# Editing a minibinder against a NUDIX domain protein

The starting design was a helical minibinder of 67 residues, set against a NUDIX domain-containing protein from Oxalobacteraceae.

Target sequence: MQQISCGTLVVNSARQLLLCHVTGTASWDIPKGLQDEGETPLQAARRELFEEAGLDFDAGRFEDLGEFTYRPNKQLHLFKVEVGDELCSLDHLRCTSFFPHQRTGEPTPEADGFRWASREELSSLCWPRMASRLLSMEW

Starting design: QDFTAEDVLNQLMDGEEGLMEKLAPFSGVFAQLAAEGTTDPADIRAALEQLSPEELNEIMRRMDKIQ

Predicted complex (target, then binder):
């Protein structure tokens, strides 16, 4: 089955990307997730941005960057939001998407950290395939 | 949309090395498979076929976020 994952490049005035720490791993990723039935890619990207980082930008702020093959059966549809300096501190960002911890049953956020990352940092922070995708494009 | 055991297996086989161990904290089936050292796709498929559509959908969503 083909999957479409929809994500958002949140870009500050220093051309850094907002990354979310993927809970339980060593890696960071852009806010993204699978498109639900009946969603447009923009609806999915906005929902995931809100769920993972607590950010709710108007739909008009999202620039459609296109859809790219990520894996043989998975597409990645990306948007960009330029935030300039309006998001200097990340202390108020919160993930409200939870999964139950397998051992304890405790609600565990899917993202448990946030940071700005430069292009030069992407290869060390992100999954190799995601870093390659992000470095192949201008943002 | 409901994912199948085959969908999960295909993404698991196409995914990053060690993906099953990364899923173990989030899913009892992967915790058990990892503990047993199960690597045969047929055995993994059989385990996944015991899961509900809701469980399979959640696994697919989690795999999307960790690779």
């Amino acid at each position: 089955m083909q999957q479409i994952s929809c994500g958002t490049l949140v870009v500050n005035s220093a051309r850094q990307l907002l990354l979310c720490h993927v809970t339980g791993t060593a890696s960071w990723d852009i806010p993204k997730g699978l498109q639900d039935e009946g969603e447009t890619p923009l609806q999915a990207a906005r929902r995931e941005l809100f769920e993972e980082a607590g950010l709710d930008f108007d739909a008009g702020r999202f620039e459609d960057l296109g859809e790219f093959t990520y894996r043989p059966n998975k597409q990645l549809h990306l948007f960009k939001v330029e935030v300039g300096d309006e998001l200097c501190s990340l202390d108020h960002l919160r993930c409200t998407s939870f999964f139950p911890h397998q051992r304890t049953g405790e609600p565990t956020p899917e993202a448990d950290g946030f940071r700005w990352a430069s292009r030069e940092e992407l290869s060390s922070l992100c999954w190799p395939r995601m870093a390659s995708r992000l470095l192949s494009m201008e943002w | 949309q409901d994912f199948t055991a085959e969908d999960v297996l295909n993404q698991l086989m196409d995914g990053e090395e060690g993906l099953m161990e990364k899923l173990a904290p989030f899913s009892g089936v992967f915790a058990q498979l990892a503990a047993e050292g199960t690597t045969d796709p047929a055995d993994i498929r059989a385990a996944l076929e015991q899961l509900s559509p809701e469980e399979l959908n959640e696994i697919m969503r989690r795999m999307d976020k960790i690779q």

Every structure and outcome here comes from prediction rather than measurement.

The binder's fifth helix supplied much of the interface. Its Arg62, Asp64 and Lys65 formed salt bridges with the target's Glu110, Lys74 and Glu48/Glu52 pair, respectively. Near the binder's N-terminus, Phe3 rested on target Met1, Gln3 and Leu34, while Phe26 in helix 2 leaned against target Phe99. Each variant was compared with its parent, the best design up to that point.

## Gly15Tyr and Arg62Asn

These substitutions were predicted to reduce affinity sharply, and the variant could not be placed reliably. Binder Gly15, in a loop, had only grazed target Arg71, whereas Arg62 had engaged target Thr23, Phe99 and Glu110. Asparagine lacks arginine's reach and charge, though the bulky tyrosine may also have hurt.

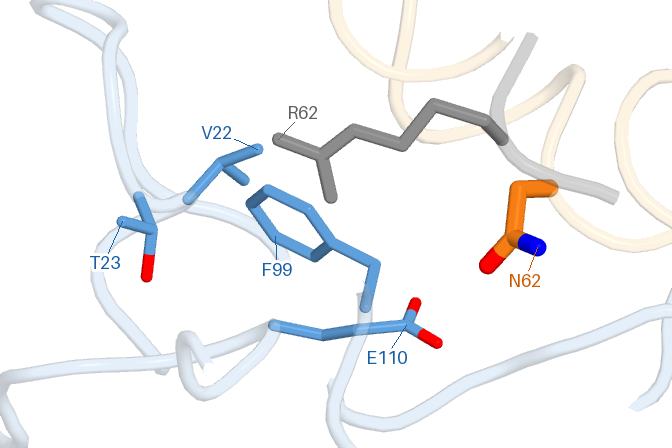
Arg62Asn laid onto the parent's pose, with the old side chain gray, the new one orange, and target Val22, Thr23, Phe99 and Glu110 blue. Dashes in these pictures mark polar contacts in a single prediction; the text follows the consensus of the predictions, so the two can differ.

## Arg62Pro

Introducing Arg62Pro greatly lowered predicted affinity, again leaving no dependable binding pose. Proline cannot reproduce arginine's salt bridge or its hydrogen bond to the target's Thr23 backbone, and it probably distorted helix 5 too.

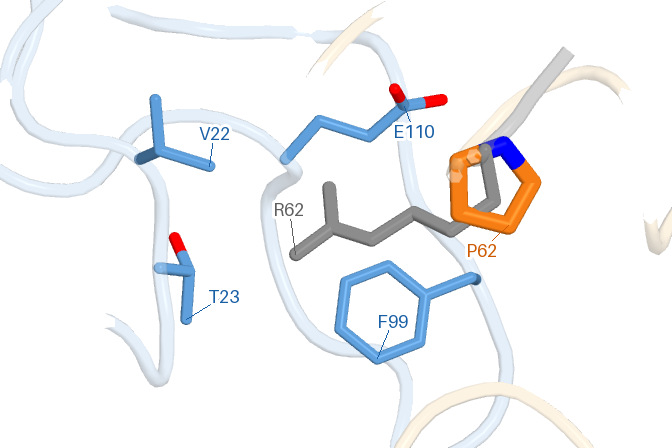
Arg62Pro laid onto the parent's pose, beside target Val22, Thr23, Phe99 and Glu110.

## Pro25Asn

Predicted affinity increased following Pro25Asn, and this variant became the parent. Both residues, in helix 2, made a backbone-to-backbone hydrogen bond with target Gln102, so that contact does not explain the gain. Removing proline's ring may have let the backbone settle more comfortably.

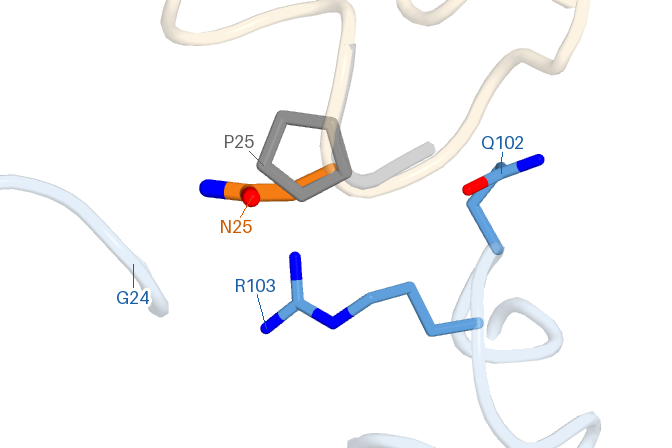
Pro25Asn with target Gly24, Gln102 and Arg103.

## Gln11Arg

The Gln11Arg substitution reduced modelled affinity. In helix 1, glutamine had hydrogen-bonded to target Gln3. Arginine instead lay against target Arg71 and near Lys74, where like charges probably repelled. Binder Arg62 also lost its bond to target Thr23.

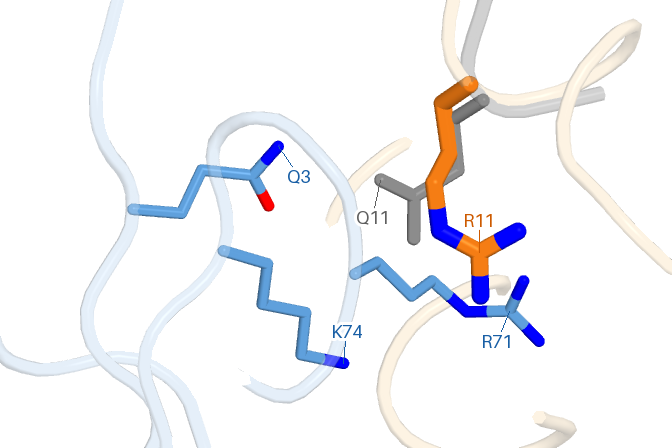
Gln11Arg with target Gln3, Arg71 and Lys74.

## Gln1Glu and Ile66Thr

Introducing this pair lowered predicted affinity. The binder's first residue traded packing on target Met1 for a potentially repulsive position near target Glu37. In helix 5, Thr66 gained a backbone hydrogen bond to target Trp127, which isoleucine had only brushed, but neighboring Lys65 stopped packing against target Glu52. Either edit could have been responsible.

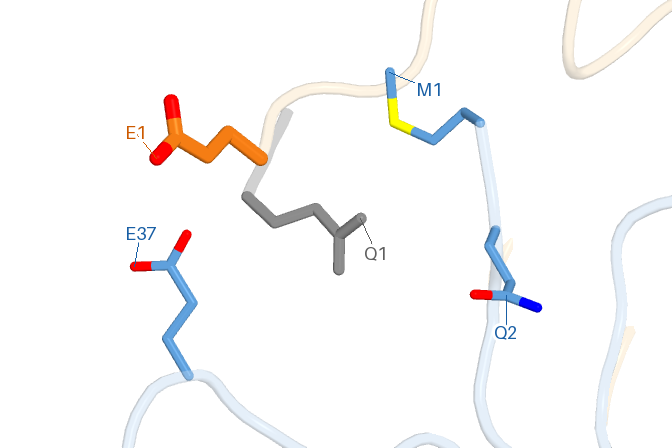
Gln1Glu with target Met1, Gln2 and Glu37.

## Gln11Lys and Arg61Met

Computed affinity fell steeply following these edits. Lys11 did not keep the hydrogen bond to target Gln3, and Met61, in helix 5, lost arginine's light contact with target Leu34. The binder shifted, gaining backbone bonds to target Arg71 while its Arg62 and Asp64 lost bonds to target Thr23, Ser5 and Lys32. The new contacts apparently could not compensate for loosening helix 5.

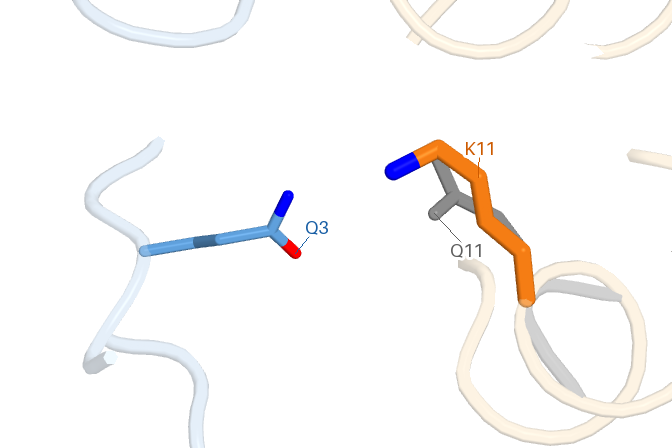
Gln11Lys near target Gln3, with the old binder laid onto the new pose.

## Arg61Ile and Ile66Phe

These substitutions were predicted to reduce affinity. Binder position 61 still only skimmed target Leu34, while the larger Phe66 settled against target Val22 and Thr25. However, binder Arg62, Asp64 and Lys65 each lost a contact, suggesting that the pair added packing at the expense of its helix neighbors.

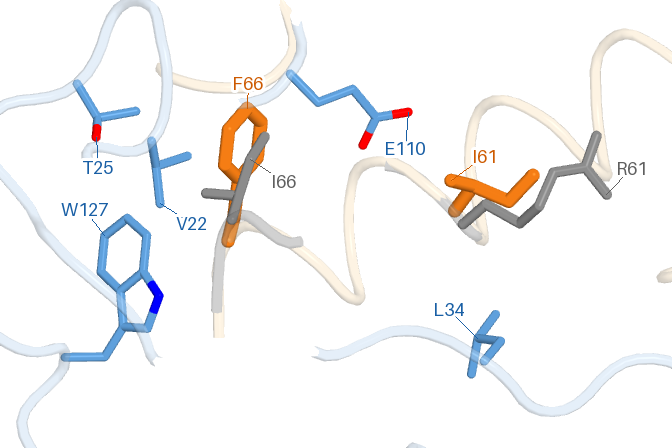
Ile66Phe and Arg61Ile with target Val22, Thr25, Leu34, Glu110 and Trp127.

## Gln67Leu

Introducing Gln67Leu lowered modelled affinity. The binder's last residue stayed against target Trp127 but lost its backbone hydrogen bond to target Tyr70. Despite gains elsewhere, including binder Ile66 meeting target Val22, a hydrophobic side chain may have positioned the tail less well for polar contacts.

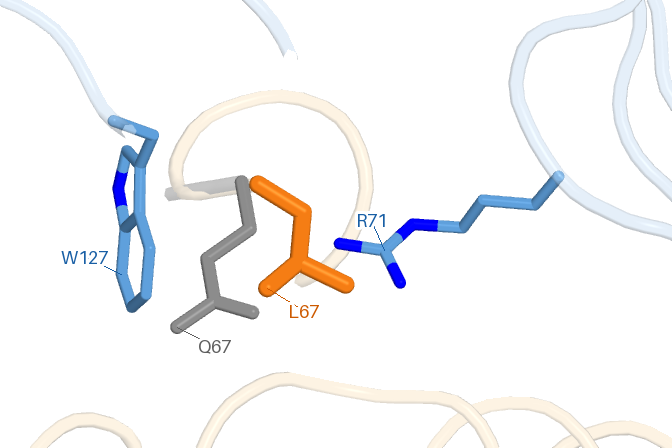
Gln67Leu with target Arg71 and Trp127.

## Asp7Glu and Glu16Leu

Relative to the parent, predicted affinity decreased following this pair. Binder position 7, in helix 1, made only glancing contact with target Met1 either way. The parent's loop residue Glu16 lay against target Trp127 and Pro128, whereas leucine scarcely reached Trp127. That lost packing is a plausible cause, although the edit was not tested alone.

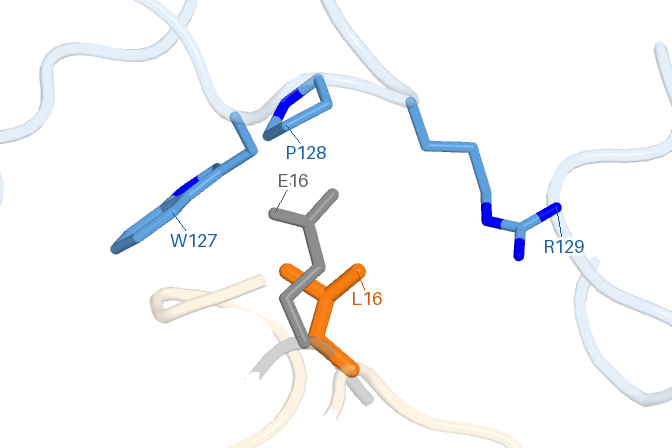
Glu16Leu with target Trp127, Pro128 and Arg129.

## Gln1Ile and Arg61Phe

These substitutions greatly reduced predicted affinity, and no convincing pose emerged. Binder Gln1 had rested on target Met1, and Arg61 had just reached target Leu34. Both edits replaced polar side chains with hydrophobic ones, but such modest contacts do not explain so large a loss.

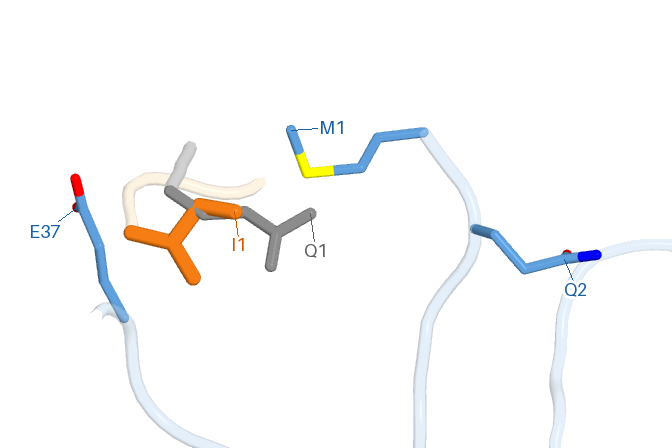
Gln1Ile with target Met1, Gln2 and Glu37.

## Glu16Met and Arg62Asn

Introducing these edits sharply lowered computed affinity and left the binder's placement uncertain. Its Glu16 had contacted target Trp127 and Pro128, and its Arg62 had held target Thr23 and Phe99. The two effects cannot be separated, but the result matched the earlier replacements of Arg62.

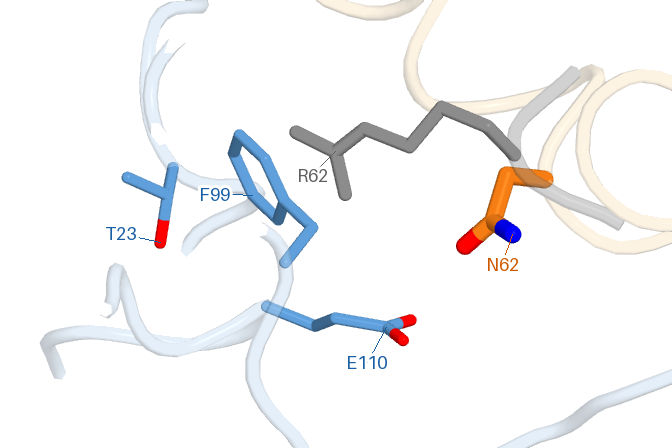
Arg62Asn laid onto the parent's pose, beside target Thr23, Phe99 and Glu110.

## Gln11Thr and Lys22Asp

Predicted affinity increased following these edits, and both were carried forward. Thr11 preserved the hydrogen bond to target Gln3 that arginine and lysine had not. In helix 2, Asp22 rested on target Thr25, as Lys22 had. New hydrogen bonds joined binder Asp7, Asp14 and Asn25 to target Met1, Arg129 and Gly24, respectively, so the benefit may have come from a better overall fit.

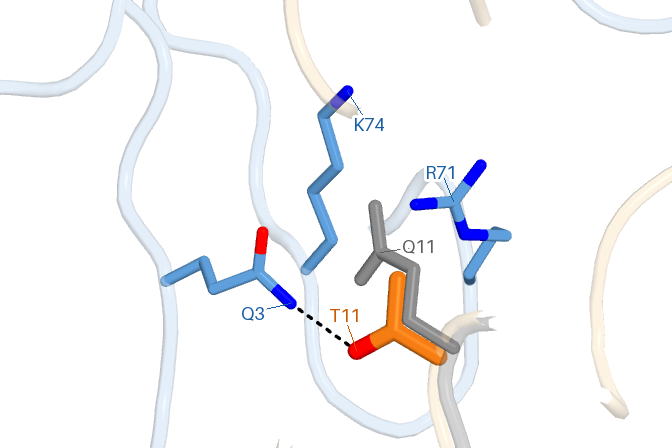
Gln11Thr with target Gln3, Arg71 and Lys74.

## Ser27Asn

The Ser27Asn substitution was roughly neutral for predicted affinity and was not kept. Both polar side chains only brushed target Gln102 from a binder loop, consistent with a peripheral position.

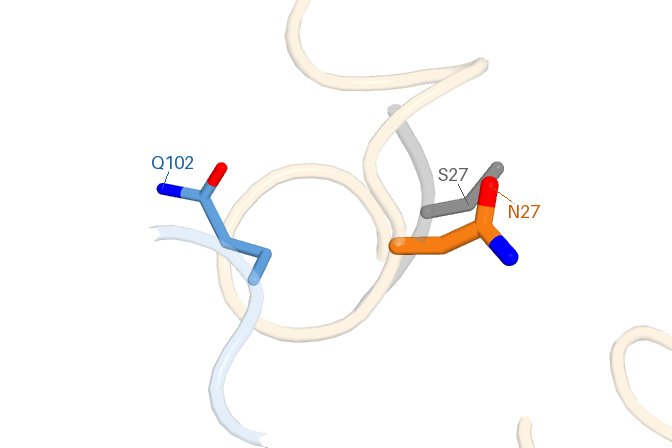
Ser27Asn with target Gln102.

## Asp2Asn and Thr38Val

Introducing these two loop edits raised modelled affinity, giving a new parent. Binder position 2 remained in faint contact with target Met1, and position 38 had no lasting target contact before or after. Binder Asn25 even lost its bond to target Gly24, so the contacts leave this gain unexplained.

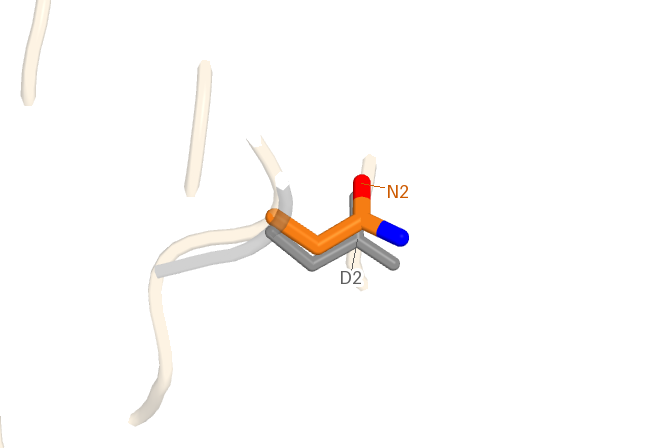
Asp2Asn, with no target residue close enough to draw.

## Gly15Ala and Glu58Ala

Computed affinity increased following this pair, and both edits were kept. Binder position 15 shifted its light contact from target Arg71 to Arg129, while position 58, in helix 5, had no steady partner either way. Elsewhere, binder Asp14, Glu16 and Asn25 gained packing against target Pro72, Pro128 and Phe99. Alanine may have steadied the loop or helix, and it removed a negative charge that had been near target Glu110 in the starting design.

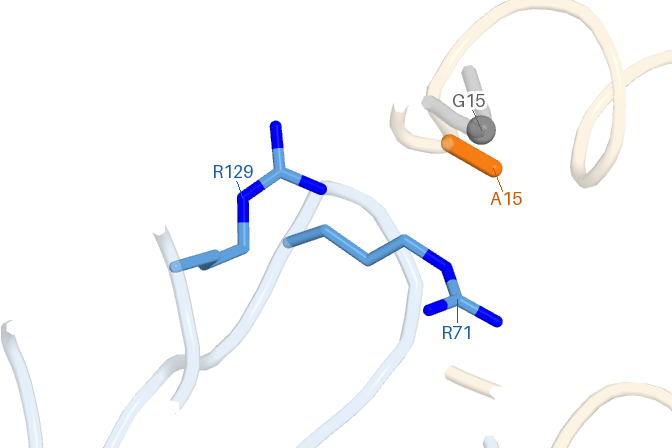
Gly15Ala with target Arg71 and Arg129.

## Glu16Tyr and Phe26Gln

These substitutions were predicted to reduce affinity severely. Tyr16 lost glutamate's packing against target Trp127 and Pro128 and its hydrogen bond to the Arg129 backbone. Gln26 still met target Phe99, but neighboring Asn25 lost its hold on target Phe99, His101 and Gln102. Two patches thus gave way together, and neither edit can be singled out.

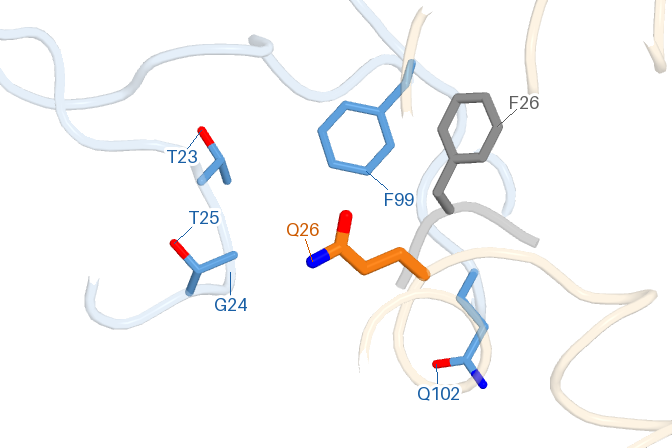
Phe26Gln with target Thr23, Gly24, Thr25, Phe99 and Gln102.

## The final design

The best design combined Asp2Asn, Gln11Thr, Gly15Ala, Lys22Asp, Pro25Asn, Thr38Val and Glu58Ala. It was predicted to bind far better than the start, with a confidently modelled interface.

Final sequence: QNFTAEDVLNTLMDAEEGLMEDLANFSGVFAQLAAEGVTDPADIRAALEQLSPEELNAIMRRMDKIQ

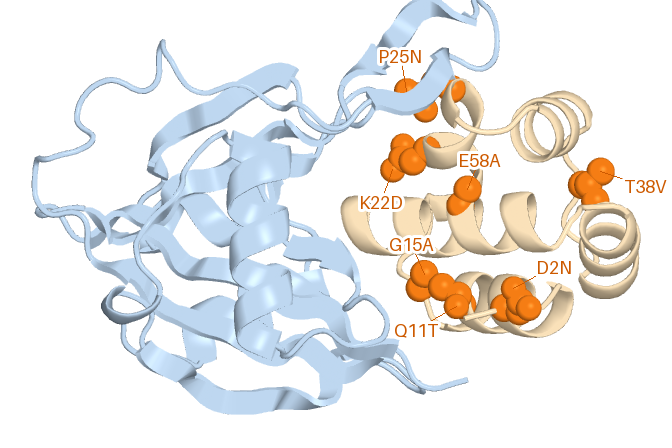
The final complex, with the target pale blue, the binder pale orange and side chains that differ from the start as orange spheres.

## What this target wants from a binder

The predictions favor a charged anchor in binder helix 5. Long, positive Arg62 reached target Thr23, Phe99 and Glu110, and every variant replacing it fared far worse. Binder Asp64 and Lys65 complemented target Lys74 and Glu48/Glu52, though neither was edited. Binder Arg61 ultimately paired with target Asp36, and its hydrophobic replacements appeared only in losing pairs.

Around that anchor, the models favor a neutral hydrogen-bonding residue at binder position 11, glutamate at 16 against target Trp127 and Pro128, asparagine at 25 beside target Phe99 to Gln102, and glutamine at 67. The binder's Phe3 and Phe26 supplied aromatic packing.

The predictions argue against positive charge at binder position 11, proline in the anchor helix and, less certainly, an acidic residue at position 1 or hydrophobic replacements at 16. They favor modest edits around the interface that leave the polar contacts of helix 5 intact.